User: The target is Holliday junction resolvase.

Target sequence: MRTVRFTVPGPPKGKARARTVRTRGGQTFSYTPEGTVLYENLIKISFSQTGERPFRAEEYLRVTIMAYYPVPKSTSKKKATEMVAGYIRPAKKPDIDNVIKSILDALNGVAYHDDTQVIAVTAEKRYGAEARVEVEISEI

Starting binder: MKIVKKYLKIREKMSGGDPFESGVEIIEKLKKKSKKELEEFLKRLEEILEEAKNRPIKYKYLKKFIENDIKRVKKALEKKNQ

Predicted complex (target, then binder):
Amino acid sequence: MRTVRFTVPGPPKGKARARTVRTRGGQTFSYTPEGTVLYENLIKISFSQTGERPFRAEEYLRVTIMAYYPVPKSTSKKKATEMVAGYIRPAKKPDIDNVIKSILDALNGVAYHDDTQVIAVTAEKRYGAEARVEVEISEI
Amino acid sequence: MKIVKKYLKIREKMSGGDPFESGVEIIEKLKKKSKKELEEFLKRLEEILEEAKNRPIKYKYLKKFIENDIKRVKKALEKKNQ
Repeated sequence: MRTVRFTVPGPPKGKARARTVRTRGGQTFSYTPEGTVLYENLIKISFSQTGERPFRAEEYLRVTIMAYYPVPKSTSKKKATEMVAGYIRPAKKPDIDNVIKSILDALNGVAYHDDTQVIAVTAEKRYGAEARVEVEISEI
Repeated sequence: MKIVKKYLKIREKMSGGDPFESGVEIIEKLKKKSKKELEEFLKRLEEILEEAKNRPIKYKYLKKFIENDIKRVKKALEKKNQ
């Protein structure tokens, strides 16, 4: 059983919708906002830095995601301790489904051939002293 | 400390909290920063860029994002120096 673990630095980010712009000639173009592109690239780099080979196209995959949201700077020391310890959870944006989508989509053609190979996903929101997303990919 | 974490920390300060903010929002936020803050951002971004150039294959597209932010900070400084 093969397992690859990596960490994406920075606050969890969901996948932004592509924006559509009309030209004066009536043509339309779609683009992805810069922050979304940066985050997608960080996900890819974070996997690639493990030095692990991509999973094979015939493998069934499980993905586990732990999203660590930043503690607001105005938070008391006592409350911050409770938040990092897991007694207070981030009931705020981005929604966990959007975080899942950003992780899985960015890894297409990088960690695995196609995210259709991912048959099980577990994901959780927590507060962390350092905002990050921890990702684990296992073959089943 | 890794280059990526250093860069995200500076972007967090430039954006007022979200290191993954769009370039348009970064430009607007930089207009509100002091000349001293902008000079500090520029110094730190240039240091990070130099560090990234030592590993060009690994940090290829991170380098481009750093370069874009340097341009934005320089433009904001030019407006402060009118």

All structures and outcomes here are computed predictions, not laboratory measurements.

What do the binder mutations F20Y and S22E do together?

Expert: In the binder's loop, F20 lies against target G10, P11, K13, G35, L38, Y39 and L42, while S22 grazes target E34 and G35. The pair is predicted to improve binding and becomes the running best. Y20 hydrogen-bonds to the target backbone at P11, and E22 at E34 and G35. These bonds may outweigh repulsion between E22 and target E34, though neither mutation can be credited alone.

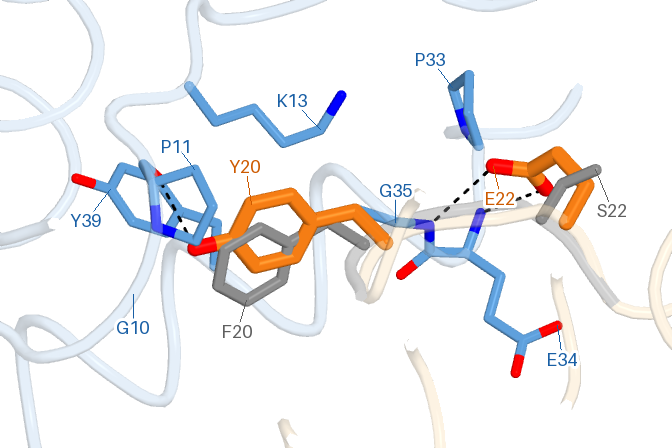
F20Y and S22E near target P11, E34 and G35, with old side chains gray, new ones orange and target residues blue. Here and below, any dashes link polar atoms that lie close in one sampled model; the text goes by what most predictions agree on, which may be fewer bonds.

User: What about E22W with F65Y?

Expert: E22 holds those backbone bonds, and F65, in helix 4, rests on target E34, V37 and L38. Predicted binding is much weaker. W22 lies against target R19, Y31 and P33, and Y65 bonds to the backbone of target L38, which loses binder Y7, R11 and Y20. Losing that packing or E22's bonds could be responsible.

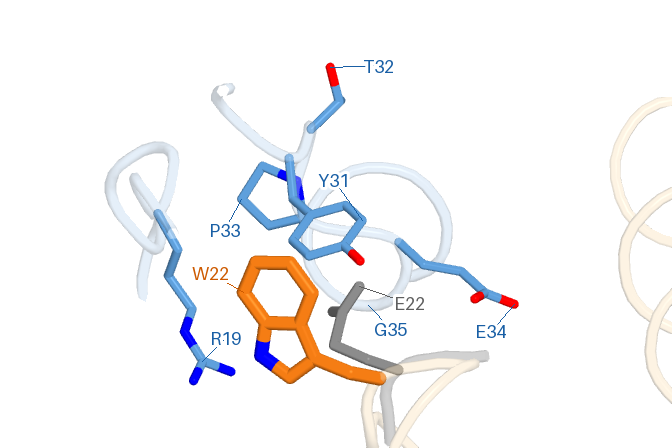
E22W with target R19, Y31, P33 and E34.

User: And L8Y?

Expert: L8, in helix 1, contacts target L42. Tyrosine is predicted to impair binding severely. It keeps that contact and bonds to target L38's backbone, but binder V4 and K5 lose contacts, suggesting the larger ring displaces the helix.

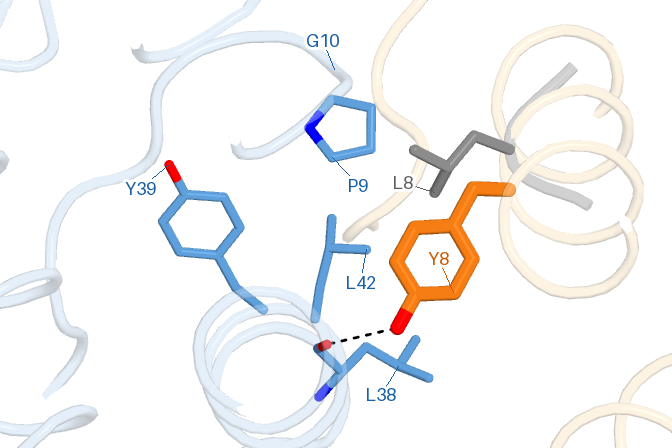
L8Y beside target L38 and L42.

User: How do R11F and F65W fare?

Expert: R11, in helix 1, forms a salt bridge with target E34 and, like F65, touches target L38. This variant has far weaker predicted binding. It cannot be placed reliably on the target, so contacts offer no explanation.

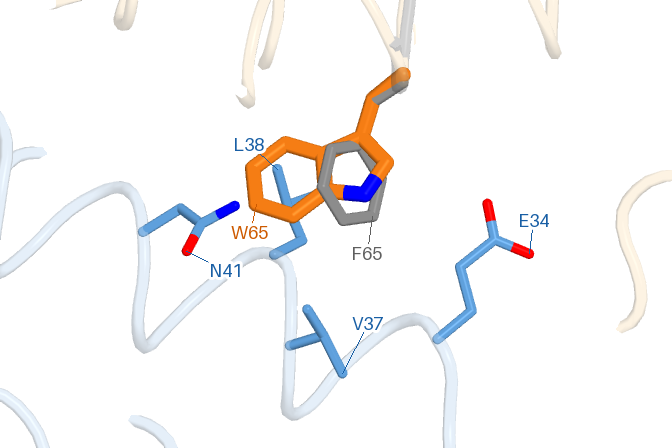
F65W, overlaid on the earlier pose, with target E34, V37, L38 and N41.

User: What happens with Y20G?

Expert: Y20 bonds to target P11 and covers target K13, G35, L38 and Y39. Predicted binding is about the same, and the running best keeps tyrosine. Glycine only brushes the target, while binder V4 and I57 gain contact with target I45, perhaps compensating.

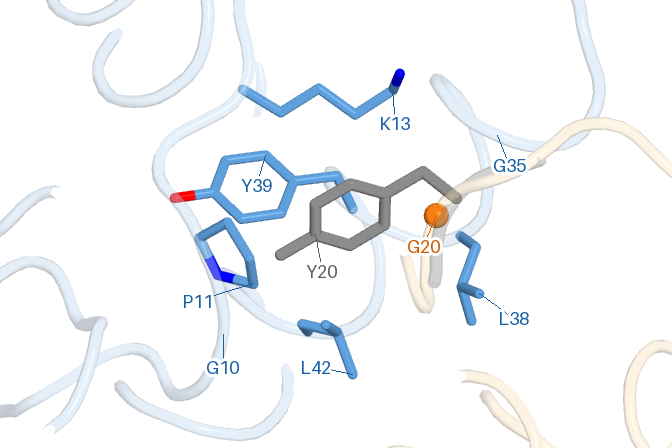
Y20G with target P11, K13, L38 and Y39.

User: And R11V with Y20T?

Expert: R11 pairs with target E34, and Y20 bonds to target P11. The combination is predicted to impair binding greatly. The binder shifts, V11 has no stable partner, and T20 touches target Y39. Since glycine is tolerated at 20, losing arginine is the likelier cause, though this variant cannot separate them.

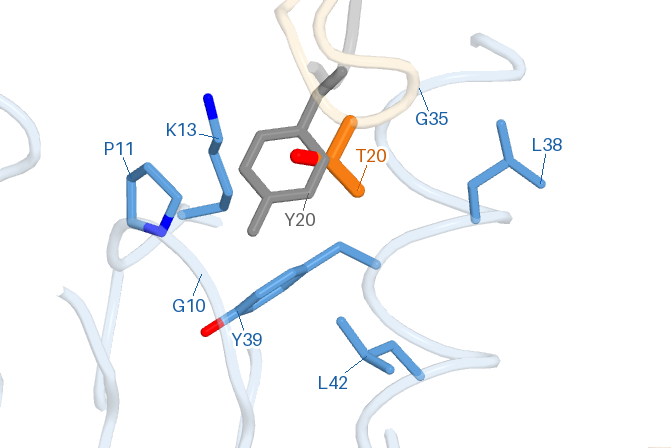
Y20T with target P11, K13 and Y39.

User: What does R11K do alone?

Expert: Arginine reaches both E34 and L38 on the target. With lysine, predicted binding is weaker. K11 makes no salt bridge and scarcely meets target L38, so positive charge alone seems insufficient without arginine's reach and shape.

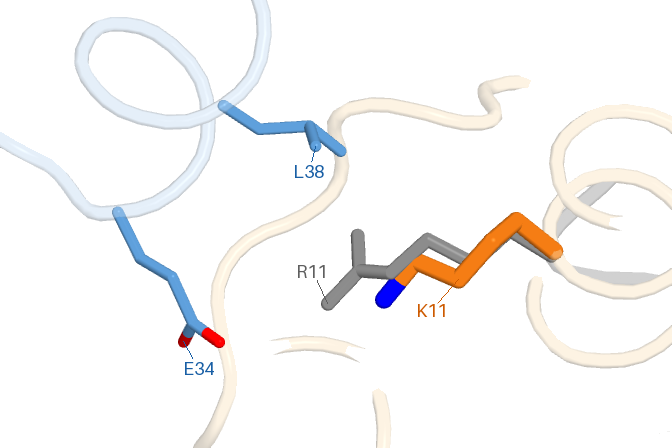
R11K beside target E34 and L38.

User: And R11M?

Expert: This replaces the same partner of target E34 and L38, and is predicted to impair binding. The binder repositions, with M11 against target V37. An uncharged chain apparently cannot hold the original arrangement.

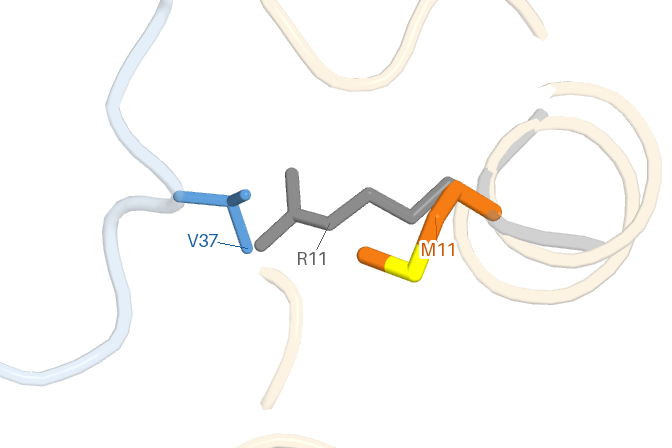
R11M near target V37, with the old binder overlaid on the new pose.

User: What about G23Y?

Expert: G23, in helix 2, hydrogen-bonds through its backbone to target E34. Predicted binding becomes much weaker. Y23 loses the bond and hardly contacts that residue, possibly because the ring cannot fit where glycine approaches closely.

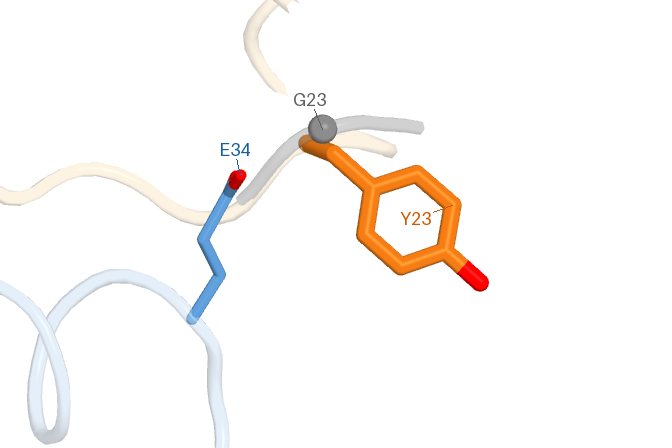
G23Y beside target E34.

User: How about R11A with Y20F?

Expert: R11 bridges to target E34, and Y20 bonds to target P11. Together the mutations are predicted to impair binding sharply. A11 makes no lasting contact, while F20 packs much as in the starting binder, without the hydrogen bond. The other variants point toward arginine's loss, without isolating it here.

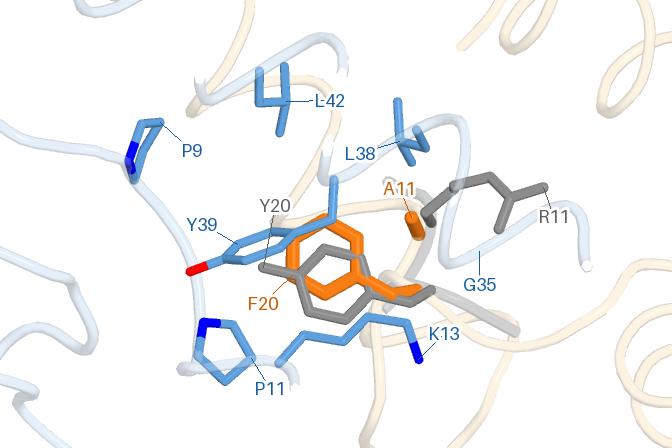
Y20F and R11A with target P11, L38, Y39 and L42.

User: And P19Y?

Expert: P19, in the binder's loop, sits against target P11. Predicted binding is far weaker. The pose changes, and Y19 meets target I45 instead. Proline's rigidity may help keep the loop in place.

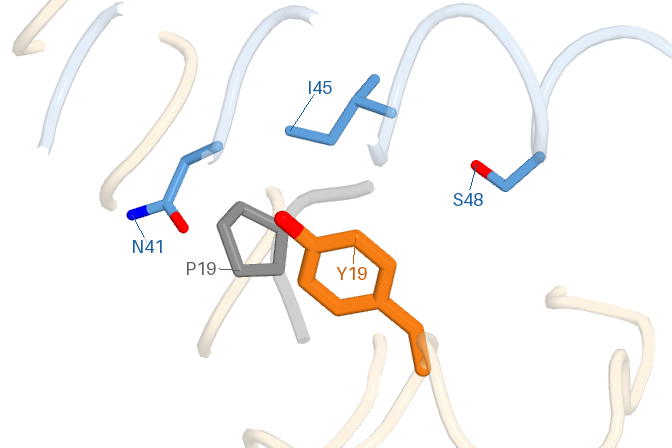
P19Y near target N41, I45 and S48, with the old binder overlaid on the new pose.

User: What does K58I do?

Expert: K58, in helix 4, leans on target Q49. Predicted binding is stronger, making this the running best. I58 itself only skims target I45 and Q49, but its neighbour I57 now settles against target I45, S48 and Q49. The benefit may therefore be indirect, and it comes despite lost contacts at binder M1, V4 and Y7.

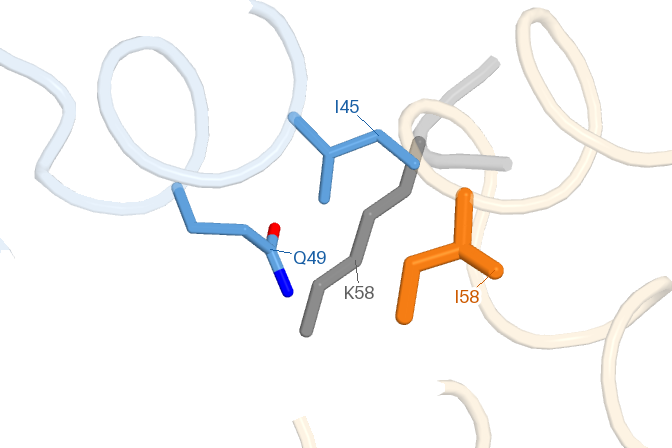
K58I beside target I45 and Q49.

User: And I58V from there?

Expert: I58 has only glancing contact with target I45 and Q49. Valine leaves predicted binding essentially unchanged, so isoleucine stays. V58 touches just as lightly, suggesting the extra carbon matters little.

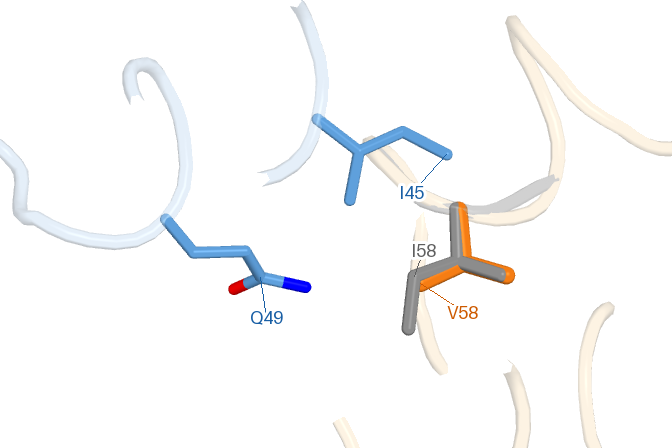
I58V beside target I45 and Q49.

User: What about R11W?

Expert: R11 still engages target E34 and L38. Tryptophan is predicted to impair binding. It merely grazes target E34, and binder Y20 loses target L38. Bulk seems no substitute for arginine's charged, flexible chain.

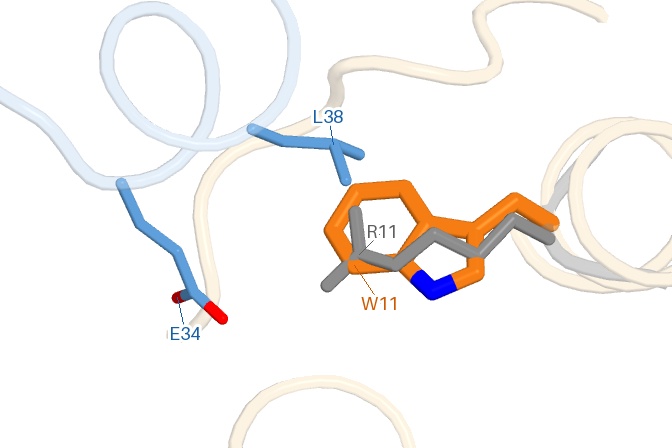
R11W with target E34 and L38.

User: How does G23D fare?

Expert: G23 supplies a backbone bond to target E34. Predicted binding holds roughly steady, and glycine stays. D23 puts a negative charge near target E34, and binder R11 loses its salt bridge. The contacts do not explain this tolerance, which suggests R11 contributes more than that bridge.

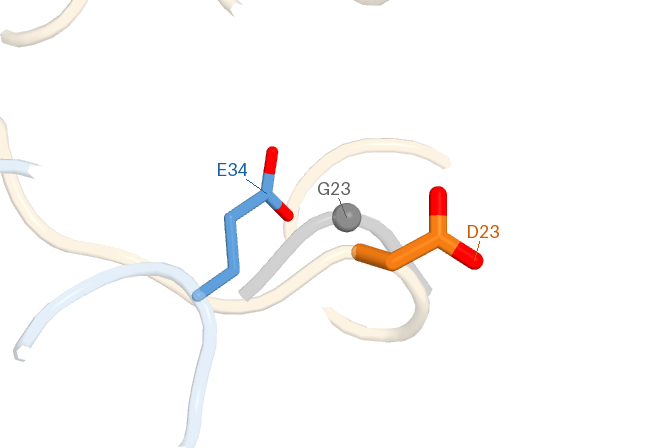
G23D beside target E34.

User: And K5N?

Expert: K5, in helix 1, touches target P9 and forms a salt bridge with target E130. There is little change in predicted binding, so lysine remains. N5 only brushes target P9, implying the bridge is dispensable.

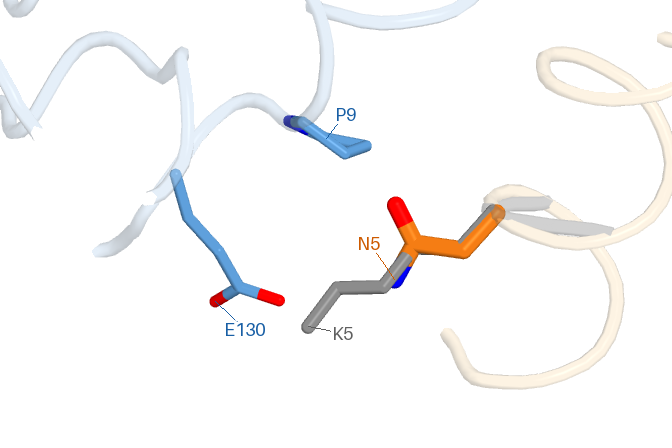
K5N with target P9 and E130.

User: What about Y20R with E22L?

Expert: Y20 bonds to the target backbone at P11, and E22 at E34 and G35. Much weaker binding is predicted. R20 keeps its bond, but L22 makes none, and binder P19 loses target P11. Leucine's side chain cannot hydrogen-bond, a plausible cause, although R20 may contribute.

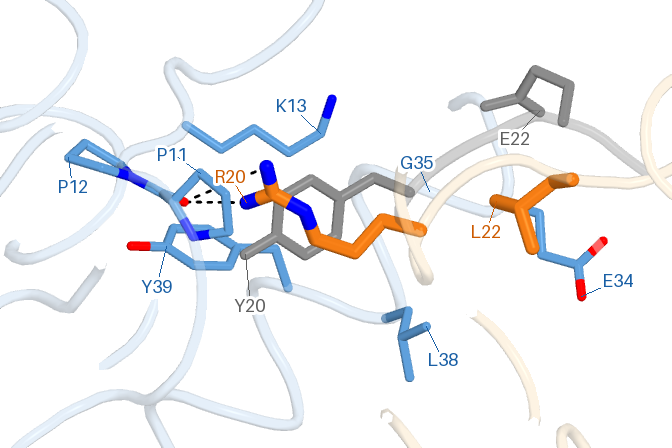
Y20R and E22L with target P11, K13, E34 and G35.

User: And F65H?

Expert: F65 rests on target E34, V37 and L38. Predicted binding is comparable, and phenylalanine is retained. H65 still covers target V37 and L38 and hydrogen-bonds to target N41, perhaps offsetting its smaller, more polar ring.

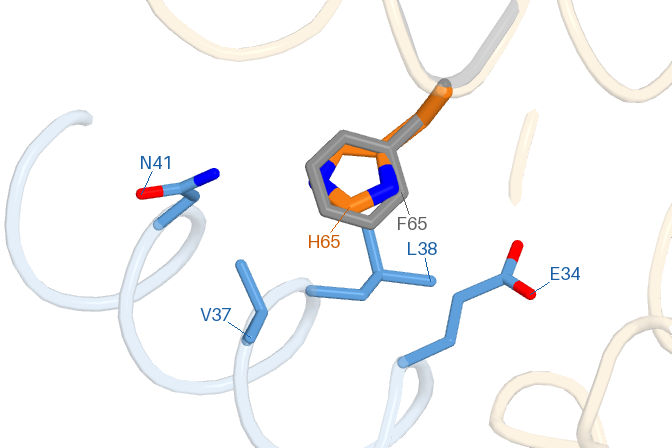
F65H with target V37, L38 and N41.

User: Which design is best overall, and what does this target want?

Expert: The best carries F20Y, S22E and K58I, with much stronger predicted binding than the start and a confidently modelled interface.

Final binder: MKIVKKYLKIREKMSGGDPYEEGVEIIEKLKKKSKKELEEFLKRLEEILEEAKNRPIIYKYLKKFIENDIKRVKKALEKKNQ

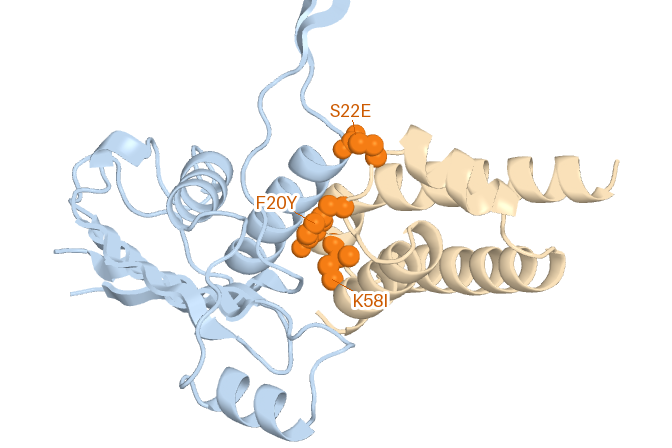
The final complex, with the target pale blue, the binder pale orange and the side chains from F20Y, S22E and K58I as orange spheres.

The predictions favor arginine at binder position 11, facing target E34 and L38, leucine at 8 against target P9 and L42, and proline at 19 against target P11. They favor Y20 and E22 as a pair that hydrogen-bonds to the target backbone, although glycine is tolerated at 20. In helix 4, they favor isoleucine or valine at 58, with I57 against target I45, S48 and Q49, and phenylalanine or histidine at 65 over target V37 and L38.

Binder position 23 accepts glycine or aspartate, and position 5 can do without its salt bridge. The predictions argue against replacing R11 or placing tyrosine at 8, 19 or 23. Hydrophobic residues at 22 also look unfavorable, though they appear only alongside other mutations.